# Designing an antibody Fv against ribosomal protein uL29

Target, large ribosomal subunit protein uL29 from Crocosphaera subtropica: MALPKIEEVRQLSDEELAEEIIATKRELFDLRFQQATRQLENTHEFKHTRHRMAQLLTIERERQLNINQSSSTSAEEA

Starting Fv: VH: QVQLQQSGPRLVRPSQTLSLTCAISGDSVSNPGYYWSWIRQSPSRGLEWLGRTIYNGNWRNDYAVSVKSRITVNPDTSRNQFTLQLNSVTPEDTALYYCARIDGGYYQAPFAYWGQGTLVTVSS VL: QSALTQPASVSGSPGQSITISCTGTSSDIGLYDEVTWYQQHPDKAPKVLLYYVDSRASGVSSRFSGSKSGNTASLTISGLQAEDQADYHCSSRGLALQLVFGGGTKLTVL

Modelled complex:
């Protein structure tokens, strides 16, 4: 079973990315609750969901850096 | 052994509310980690997920975008069941309705337990 | 969100192998490994065959196998038997906790 590729995350729009970050946070909370109540015996799904969250946050940060870098470049040219 | 038993009307008039009930035996609707779901099937659209409820310390619902404005899924812990309410129905809501337990994808195959199905016709 | 695309029908002879495709997008099949395959005989509820792309449900024959490449998942049935004649559905996780299904494939065993 392959982990999600970051390239698929890059194809999300800004709105889709933001919404999926919220959804993945909800899913992680469900998994933590299930783990704490001993309803979750296989941690494989927890690892996959944390990996997906990390990829989403990486793309979010890249987009924020792109905006900051574009603003800095424009200011340097002025 | 988990079993899901459906009940509800087979004929609903346009603009009315479709209400179906799924009674659970062999499990509890409040057990964490299970999505208690409604799915429908029609010849023109095939299988279509409608929504679900889950207990994770609080109750949460997720609904399909296509019906989000008209749907409510309600758990009932005292009767160990969950219900579907679909408001403002039209003939396009005519379908075979199933309830199902989806494991949260964490323990066992999802959709291992289905109700028997209820064919609902929306007609004048 | 986006519907998954399956062929409307597939046919094969007993003993052959057949493959049923399920094509989505980078925001469902491409993004998640949460593809499930169902078998449905007439007048019965769907039964899970495979989940997480390639995991067989309890009691499912090893003749059923699954795979995924890019935005396409595949169900392969080897050693085709008459009782395999049924409808086959795929589903995938979508964005924002959605669940999407394919349109279904009727398998005919000739």
């Amino acid at each position: 079973m392959a982990l999600p590729k970051i390239e698929e995350v890059r194809q999300l729009s800004d709105e889709e990315l933001a919404e999926e970050i919220i959804a993945t946070k909800r899913e992680l909370f469900d998994l933590r609750f299930q783990q704490a109540t001993r309803q979750l015996e296989n941690t494989h799904e927890f690892k996959h969901t944390r990996h997906r969250m990390a990829q989403l946050l990486t793309i979010e940060r890249e987009r924020q850096l792109n905006i900051n870098q574009s603003s800095s470049t424009s200011a340097e040219e002025a | 052994q988990v079993q899901l038993q459906q009940s509800g009307p087979r004929l609903v008039r346009p603009s009315q509310t479709l209400s179906l009930t799924c009674a659970i035996s062999g499990d509890s609707v409040s057990n964490p980690g299970y999505y208690w779901s409604w799915i429908r099937q029609s010849p023109s659209r095939g299988l279509e997920w409608l929504g679900r409820t889950i207990y994770n310390g609080n109750w949460r619902n997720d609904y399909a975008v296509s019906v989000k404005s008209r749907i409510t899924v309600n758990p009932d812990t005292s009767r160990n069941q969950f219900t579907l309410q679909l408001n403002s129905v039209t003939p396009e809501d005519t379908a075979l309705y199933y309830c199902a337990r989806i494991d949260g994808g964490y323990y066992q195959a999802p959709f291992a337990y289905w109700g028997q199905g209820t064919l609902v016709t929306v007609s004048s | 969100q986006s519907a998954l695309t399956q062929p409307a029908s597939v046919s094969g002879s007993p003993g052959q192998s057949i493959t049923i495709s399920c094509t989505g997008t980078s925001s469902d099949i491409g993004l998640y490994d949460e593809v499930t395959w169902y078998q449905q005989h007439p007048d019965k509820a769907p039964k899970v065959l495979l989940y997480y792309v390639d995991s067989r449900a309890s009691g499912v024959s090893s003749r059923f196998s699954g795979s995924k490449s890019g935005n396409t998942a595949s169900l392969t049935i080897s050693g085709l038997q008459a009782e395999d004649q049924a409808d086959y559905h795929c589903s995938s996780r979508g964005l924002a906790l959605q669940l999407v299904f394919g349109g279904g494939t009727k398998l005919t065993v000739l």

The site is mostly helical. The starting light chain (LC) meets the target's N-terminus and acidic residues including Glu20 and Glu27, while the heavy chain (HC) lies against Arg26, Asp30, Phe33 and Glu45. Binder residues are labelled HC or LC, and unlabelled residues belong to the target. Numbering runs sequentially along each chain. All structures and binding outcomes here are computed, with none measured in the lab.

## Candidate 1

The variant with HC R60T and LC S27T, Y32Q and R93H is predicted to bind far less avidly than the starting design. The swaps remove two salt-bridging arginines, HC Arg60 (to Asp30) and LC Arg93 (to Glu27), and LC Tyr32, which hydrogen-bonds to Glu20. Losing these partners for acidic residues may be the cause, but the new complex is too uncertain to interpret.

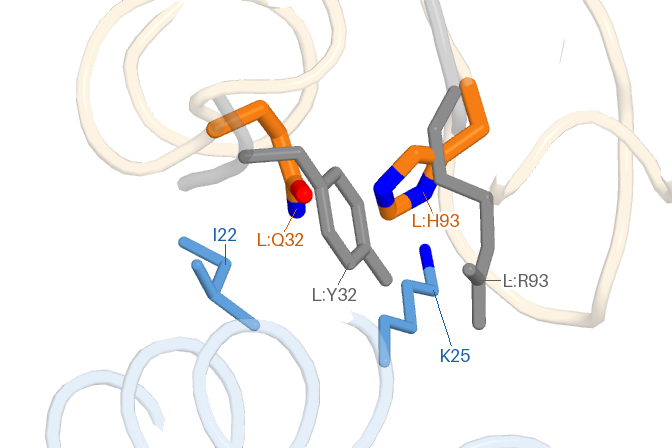
LC R93H and Y32Q near Ile22 and Lys25, with the old binder overlaid on the new pose, old side chains gray, new ones orange and target residues blue. Here and below, any dashes link polar atoms that lie close in one sampled model; the text goes by what most predictions agree on, which may be fewer bonds.

## Candidate 2

Against the running best, HC Y106S with LC G30N, L31A and R93E comes out far worse in the prediction. No reliable placement emerges. The swaps shrink HC Tyr106 and LC Leu31, which rest on Glu45 and Glu8 respectively, and reverse the charge facing Glu27. Both lost packing and repulsion are plausible.

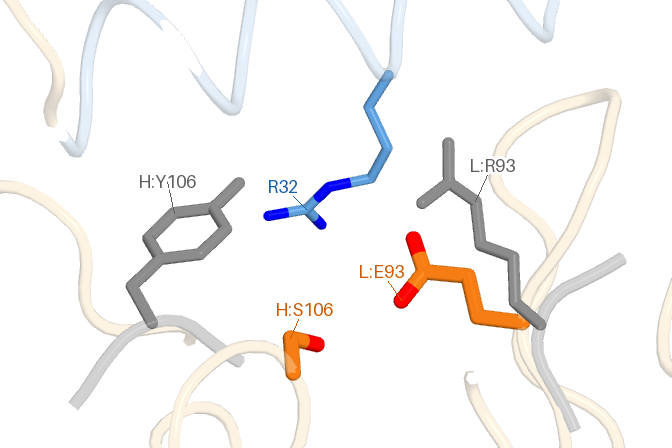
HC Y106S and LC R93E near Arg32, with the old binder overlaid on the new pose.

## Candidate 3

Under HC N56Y and Y106I, predicted binding is essentially unaffected, and the starting design stays. HC Tyr56 still lies against Phe29, Asp30 and Phe33 but lacks the asparagine's hydrogen bond to Asp30. The binder shifts, and HC Ile106 meets Glu27 instead of Glu45. New hydrogen bonds to His48 and Glu16 may offset the losses.

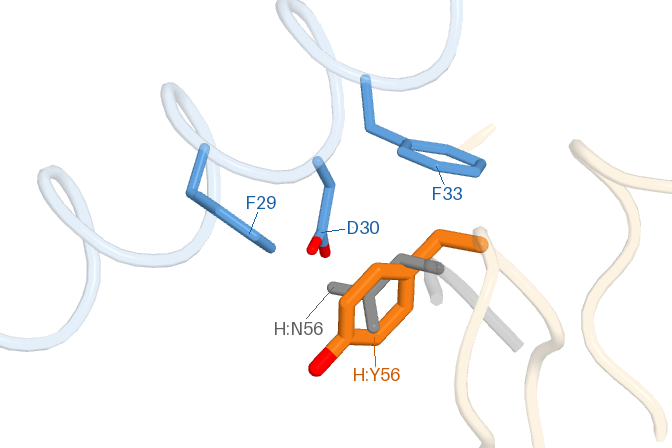
HC N56Y beside Phe29, Asp30 and Phe33.

## Candidate 4

In this binder, HC I54Y boosts predicted binding and is carried forward. The CDR-H2 isoleucine only grazes Asp30 and Gln34, whereas tyrosine rests against Asp30 and hydrogen-bonds to it. Its reach and hydroxyl probably suit that carboxylate, even though the salt bridge from HC Arg60 is lost.

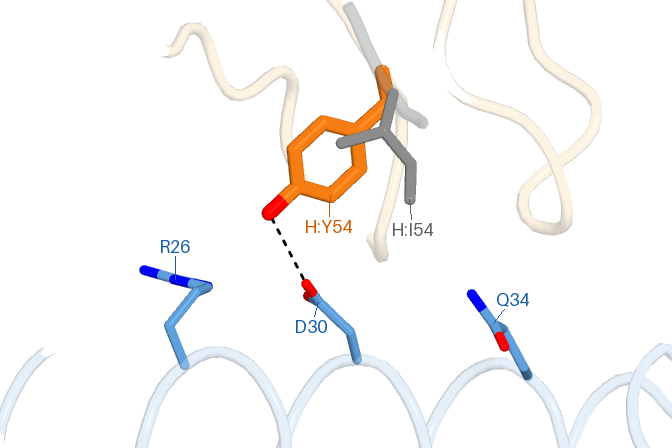
HC I54Y with Arg26, Asp30 and Gln34.

## Candidate 5

The HC Y54I, A109E and F111L variant is expected to bind about as well as the running best, and is not kept. The tyrosine's bond to Asp30 disappears, and neither CDR-H3 swap makes a lasting contact. However, HC Tyr35 and HC Arg60 now engage Asp30, which suggests that other partners can stand in.

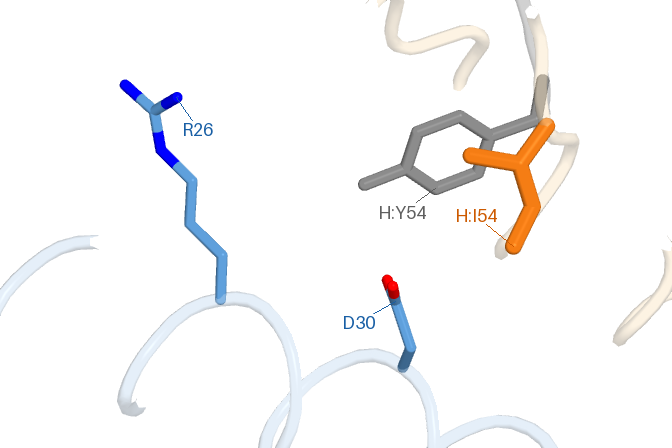
HC Y54I near Arg26 and Asp30.

## Candidate 6

Compared with the running best, HC G33Q with LC S26Q and S27H is predicted to be slightly better, and is adopted. In CDR-H1, HC Gln33 reaches Gln39. In CDR-L1, LC Gln26 trades a hydrogen bond to Gln11 for packing, and LC His27 brushes Leu12 and Glu16. The small gain cannot be assigned to one swap.

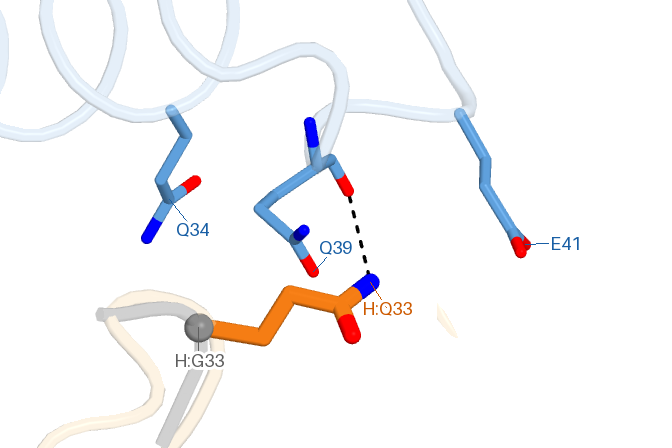
HC G33Q with Gln34, Gln39 and Glu41.

## Candidate 7

Under HC P32F and LC G30K, modelled binding is worse. HC Phe32 keeps the proline's contacts and adds packing against Gln34 and Thr37, while LC Lys30 hardly reaches Glu8. Elsewhere, HC Gln33 leaves Gln39 and HC Tyr54 loses a hydrogen bond to Arg26. The larger ring may disturb its neighbours, but its own contacts do not explain the decline.

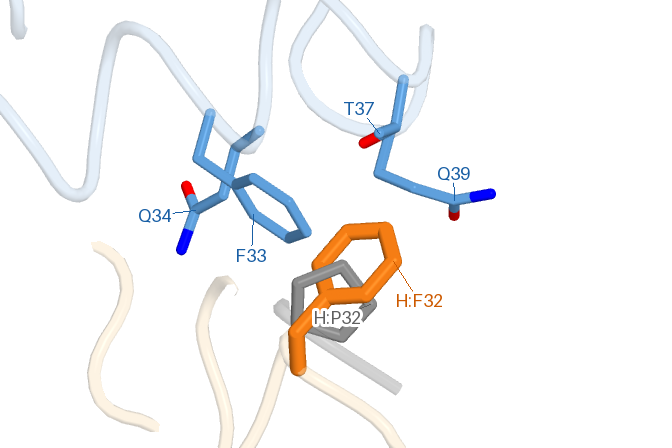
HC P32F among Phe33, Gln34, Thr37 and Gln39.

## Candidate 8

Together, HC Q33G and G104E with LC Q26S and E34Y boost predicted binding, giving a new running best. Two swaps restore starting residues, which hydrogen-bond to Gln34 and Gln11, leaving only LC His27 from candidate 6. HC Glu104 has no stable contact. LC Tyr34 replaces a carboxylate close to Glu27 with a ring against Met1. Less repulsion and more packing may help, though that swap is not isolated.

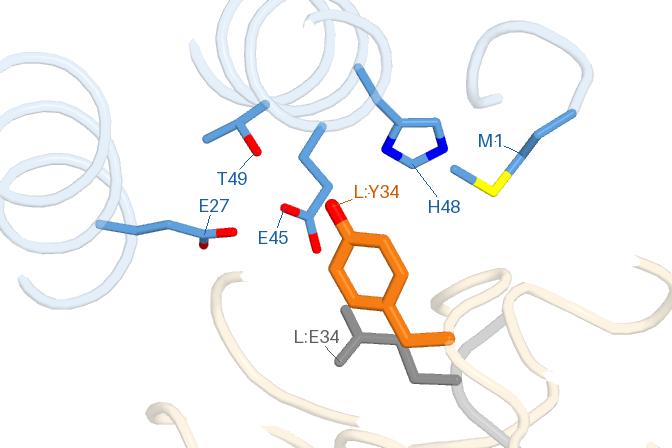
LC E34Y with Met1, Glu27, Glu45, His48 and Thr49.

## Candidate 9

The HC R60N and I102P variant is predicted to bind more avidly than the running best, and replaces it. HC Arg60, no longer paired with Asp30, sits against the similarly charged Arg26, so a short, neutral asparagine plausibly eases repulsion. HC Pro102 makes no steady contact but may shape CDR-H3, where the HC Gly105 backbone now bonds to Asn42. HC Tyr54 also regains its bond to Arg26.

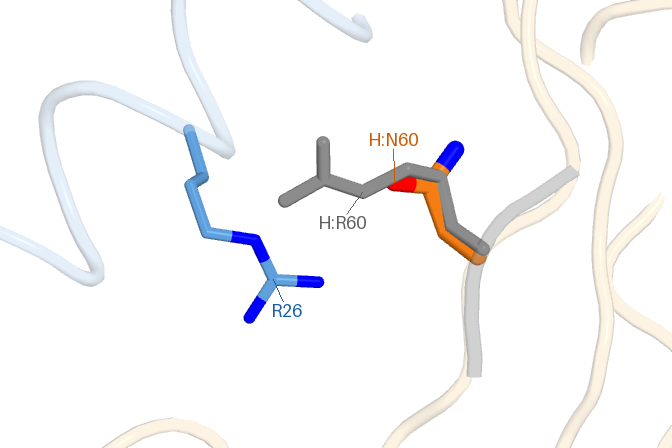
HC R60N beside Arg26.

## Candidate 10

Set against the running best, HC Y54W is computed to be worse. Tryptophan preserves the packing and hydrogen bond with Asp30 but loses the bond to Arg26. A likely reason is that a tyrosine hydroxyl can both donate and accept hydrogen bonds, while the indole NH only donates.

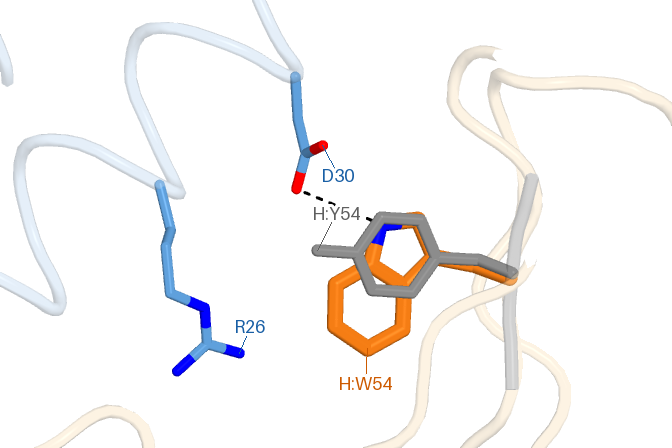
HC Y54W with Arg26 and Asp30.

## Candidate 11

Under HC F111L with LC Y34E and L97G, predicted binding is far worse. LC Glu34 gains a salt bridge to Arg52 but gives up the tyrosine's contacts with Met1, Glu45 and His48. In CDR-L3, LC Gly97 loses most of the contact with Ala23, while HC position 111 has no steady contact either way. The lost packing probably outweighs the new charge pair.

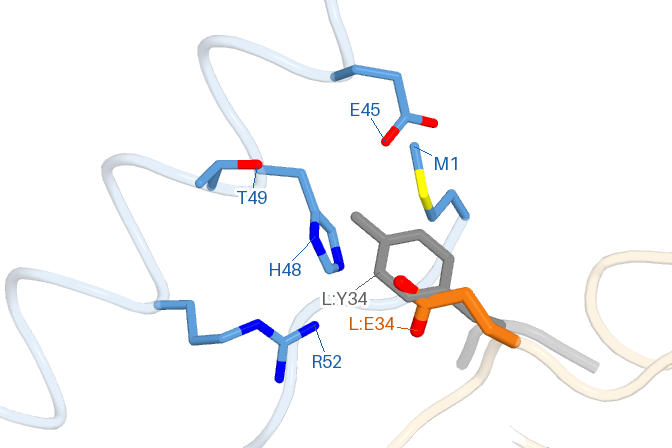
LC Y34E with Met1, Glu45, His48 and Arg52.

## Candidate 12

In this binder, HC Y54N and N56L with LC H27S reduce modelled binding. HC Asn54 scarcely reaches Arg26 and Asp30. HC Leu56 keeps Phe33 and gains Gln34, but loses Phe29 and the hydrogen bond to Asp30. LC Ser27 drops the bonds that histidine now makes to Gln11 and Glu16. Each swap removes polar contacts, so any could contribute.

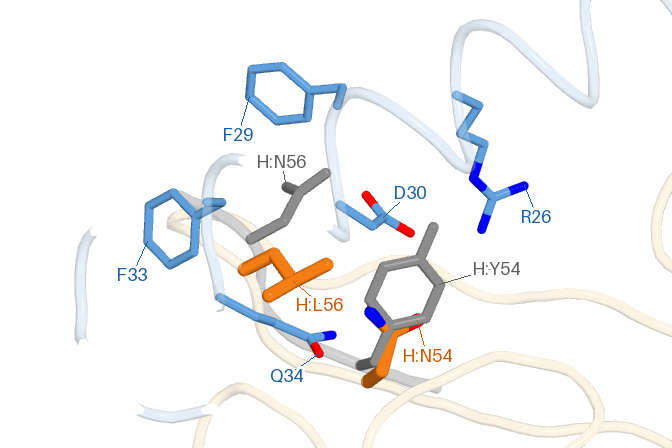
HC N56L and Y54N with Arg26, Phe29, Asp30, Phe33 and Gln34.

## Candidate 13

The variant with HC A109W and LC Y34E, A57P and Q98K is expected to bind less avidly than the running best. LC Glu34 again trades the ring's contacts for a salt bridge to Arg52, and the other new residues make no consistent contact. This echoes candidate 11 and suggests a preference for tyrosine, although indirect effects remain possible.

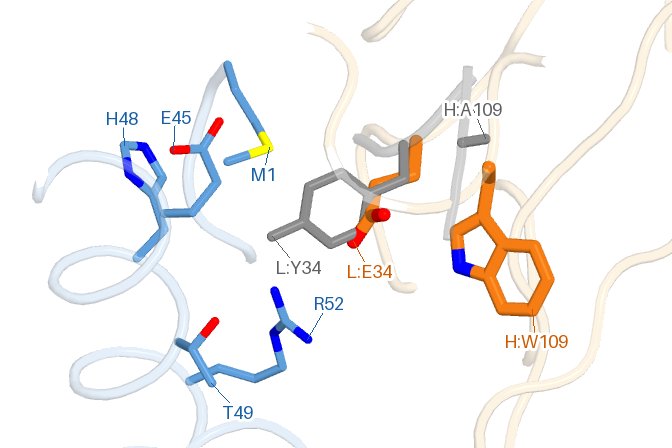
LC Y34E and HC A109W with Met1, Glu45, His48 and Arg52.

## Candidate 14

Relative to the running best, the combination of LC S26Q, L31W, Y32R and Y34R is predicted to be far worse. The arginines form salt bridges with Glu20, Glu27 and Glu45, and LC Trp31 bonds to Glu8. Yet the binder shifts, LC position 26 loses Gln11, and HC Pro32 leaves Phe33 and Thr37. Matching charges apparently cannot make up for the altered fit.

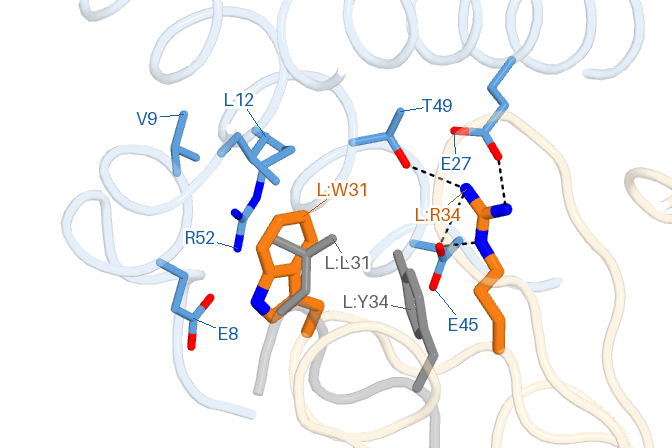
LC L31W and Y34R with Glu8, Leu12, Glu27, Glu45 and Arg52.

## Candidate 15

Under HC E104K, computed binding is about the same, so the glutamate stays. Lysine exchanges packing against Leu40 for a hydrogen bond to Gln39 and a salt bridge to Glu41. Meanwhile HC Tyr54 loses its bond to Asp30, and the gains and losses may cancel.

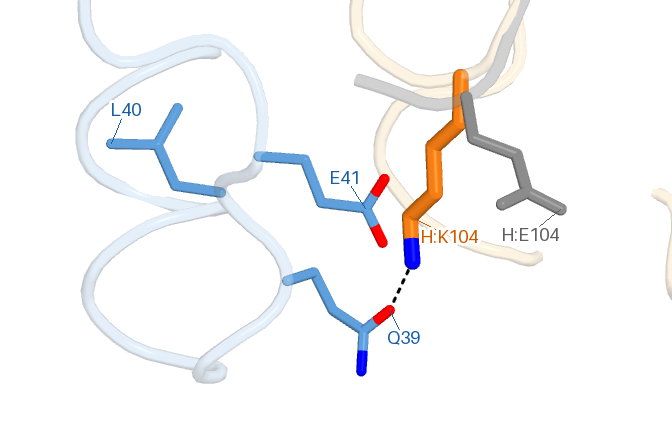
HC E104K beside Gln39, Leu40 and Glu41.

## Candidate 16

In this binder, LC H27S and Y32Q reduce predicted binding. Serine loses the histidine's hydrogen bonds to Gln11 and Glu16. Glutamine only skims Glu20, whereas tyrosine bonds to it and also rests against His48. Both rings seem to supply useful reach, though their effects are not separated.

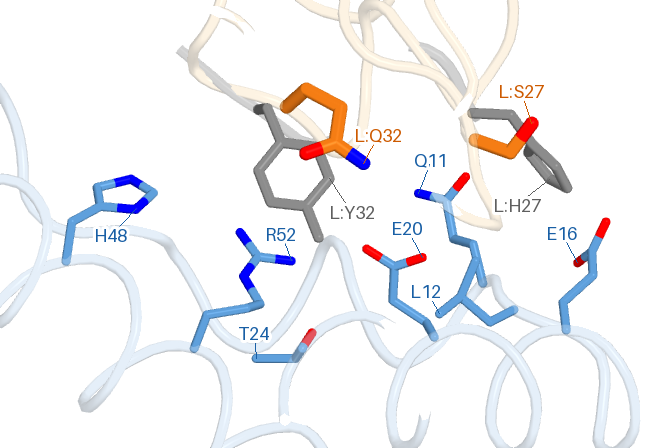
LC H27S and Y32Q with Gln11, Glu16, Glu20 and His48.

## The final design

Candidate 9 is the overall best, with a confidently modelled interface and far better predicted binding than the start. It carries HC I54Y, R60N, I102P and G104E, plus LC S27H and E34Y.

Final Fv: VH: QVQLQQSGPRLVRPSQTLSLTCAISGDSVSNPGYYWSWIRQSPSRGLEWLGRTYYNGNWNNDYAVSVKSRITVNPDTSRNQFTLQLNSVTPEDTALYYCARPDEGYYQAPFAYWGQGTLVTVSS VL: QSALTQPASVSGSPGQSITISCTGTSHDIGLYDYVTWYQQHPDKAPKVLLYYVDSRASGVSSRFSGSKSGNTASLTISGLQAEDQADYHCSSRGLALQLVFGGGTKLTVL

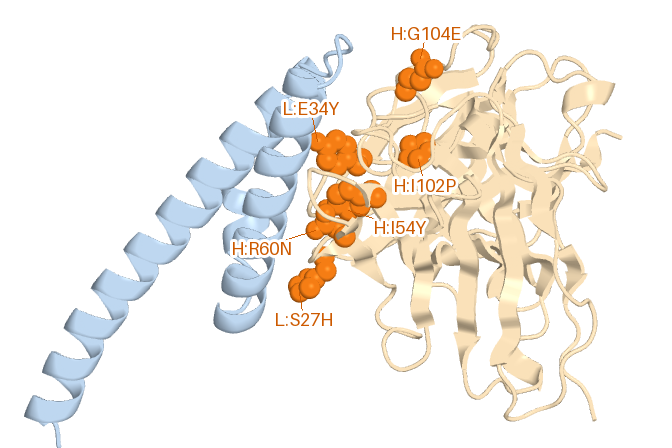
The whole final complex, with the target pale blue, the binder pale orange and side chains that differ from the start as orange spheres.

## What this target wants

The predictions favor polar aromatic side chains that both pack and hydrogen-bond. The clearest case is HC Tyr54, between Arg26 and Asp30, which outperforms isoleucine and tryptophan in single swaps. Grouped swaps also support LC Tyr34 against Met1, Glu45 and His48, LC Tyr32 at Glu20, and LC His27 at Gln11 and Glu16.

Around these, the favored model keeps LC Arg93 paired with Glu27 and HC Asn56 bonded to Asp30. HC Tyr107 covers Glu27, Asp30 and Leu31, while HC Pro32 and LC Leu31, Leu95 and Leu97 supply nonpolar packing. HC position 104 tolerates either charge.

The predictions argue against trimming the contacting rings and leucines, and they lean toward neutral residues at HC 60 and LC 34, where the starting side chains face like charges. Extra salt bridges are a poor guide by themselves, since every candidate that gains them at the expense of LC tyrosines is predicted to bind less well.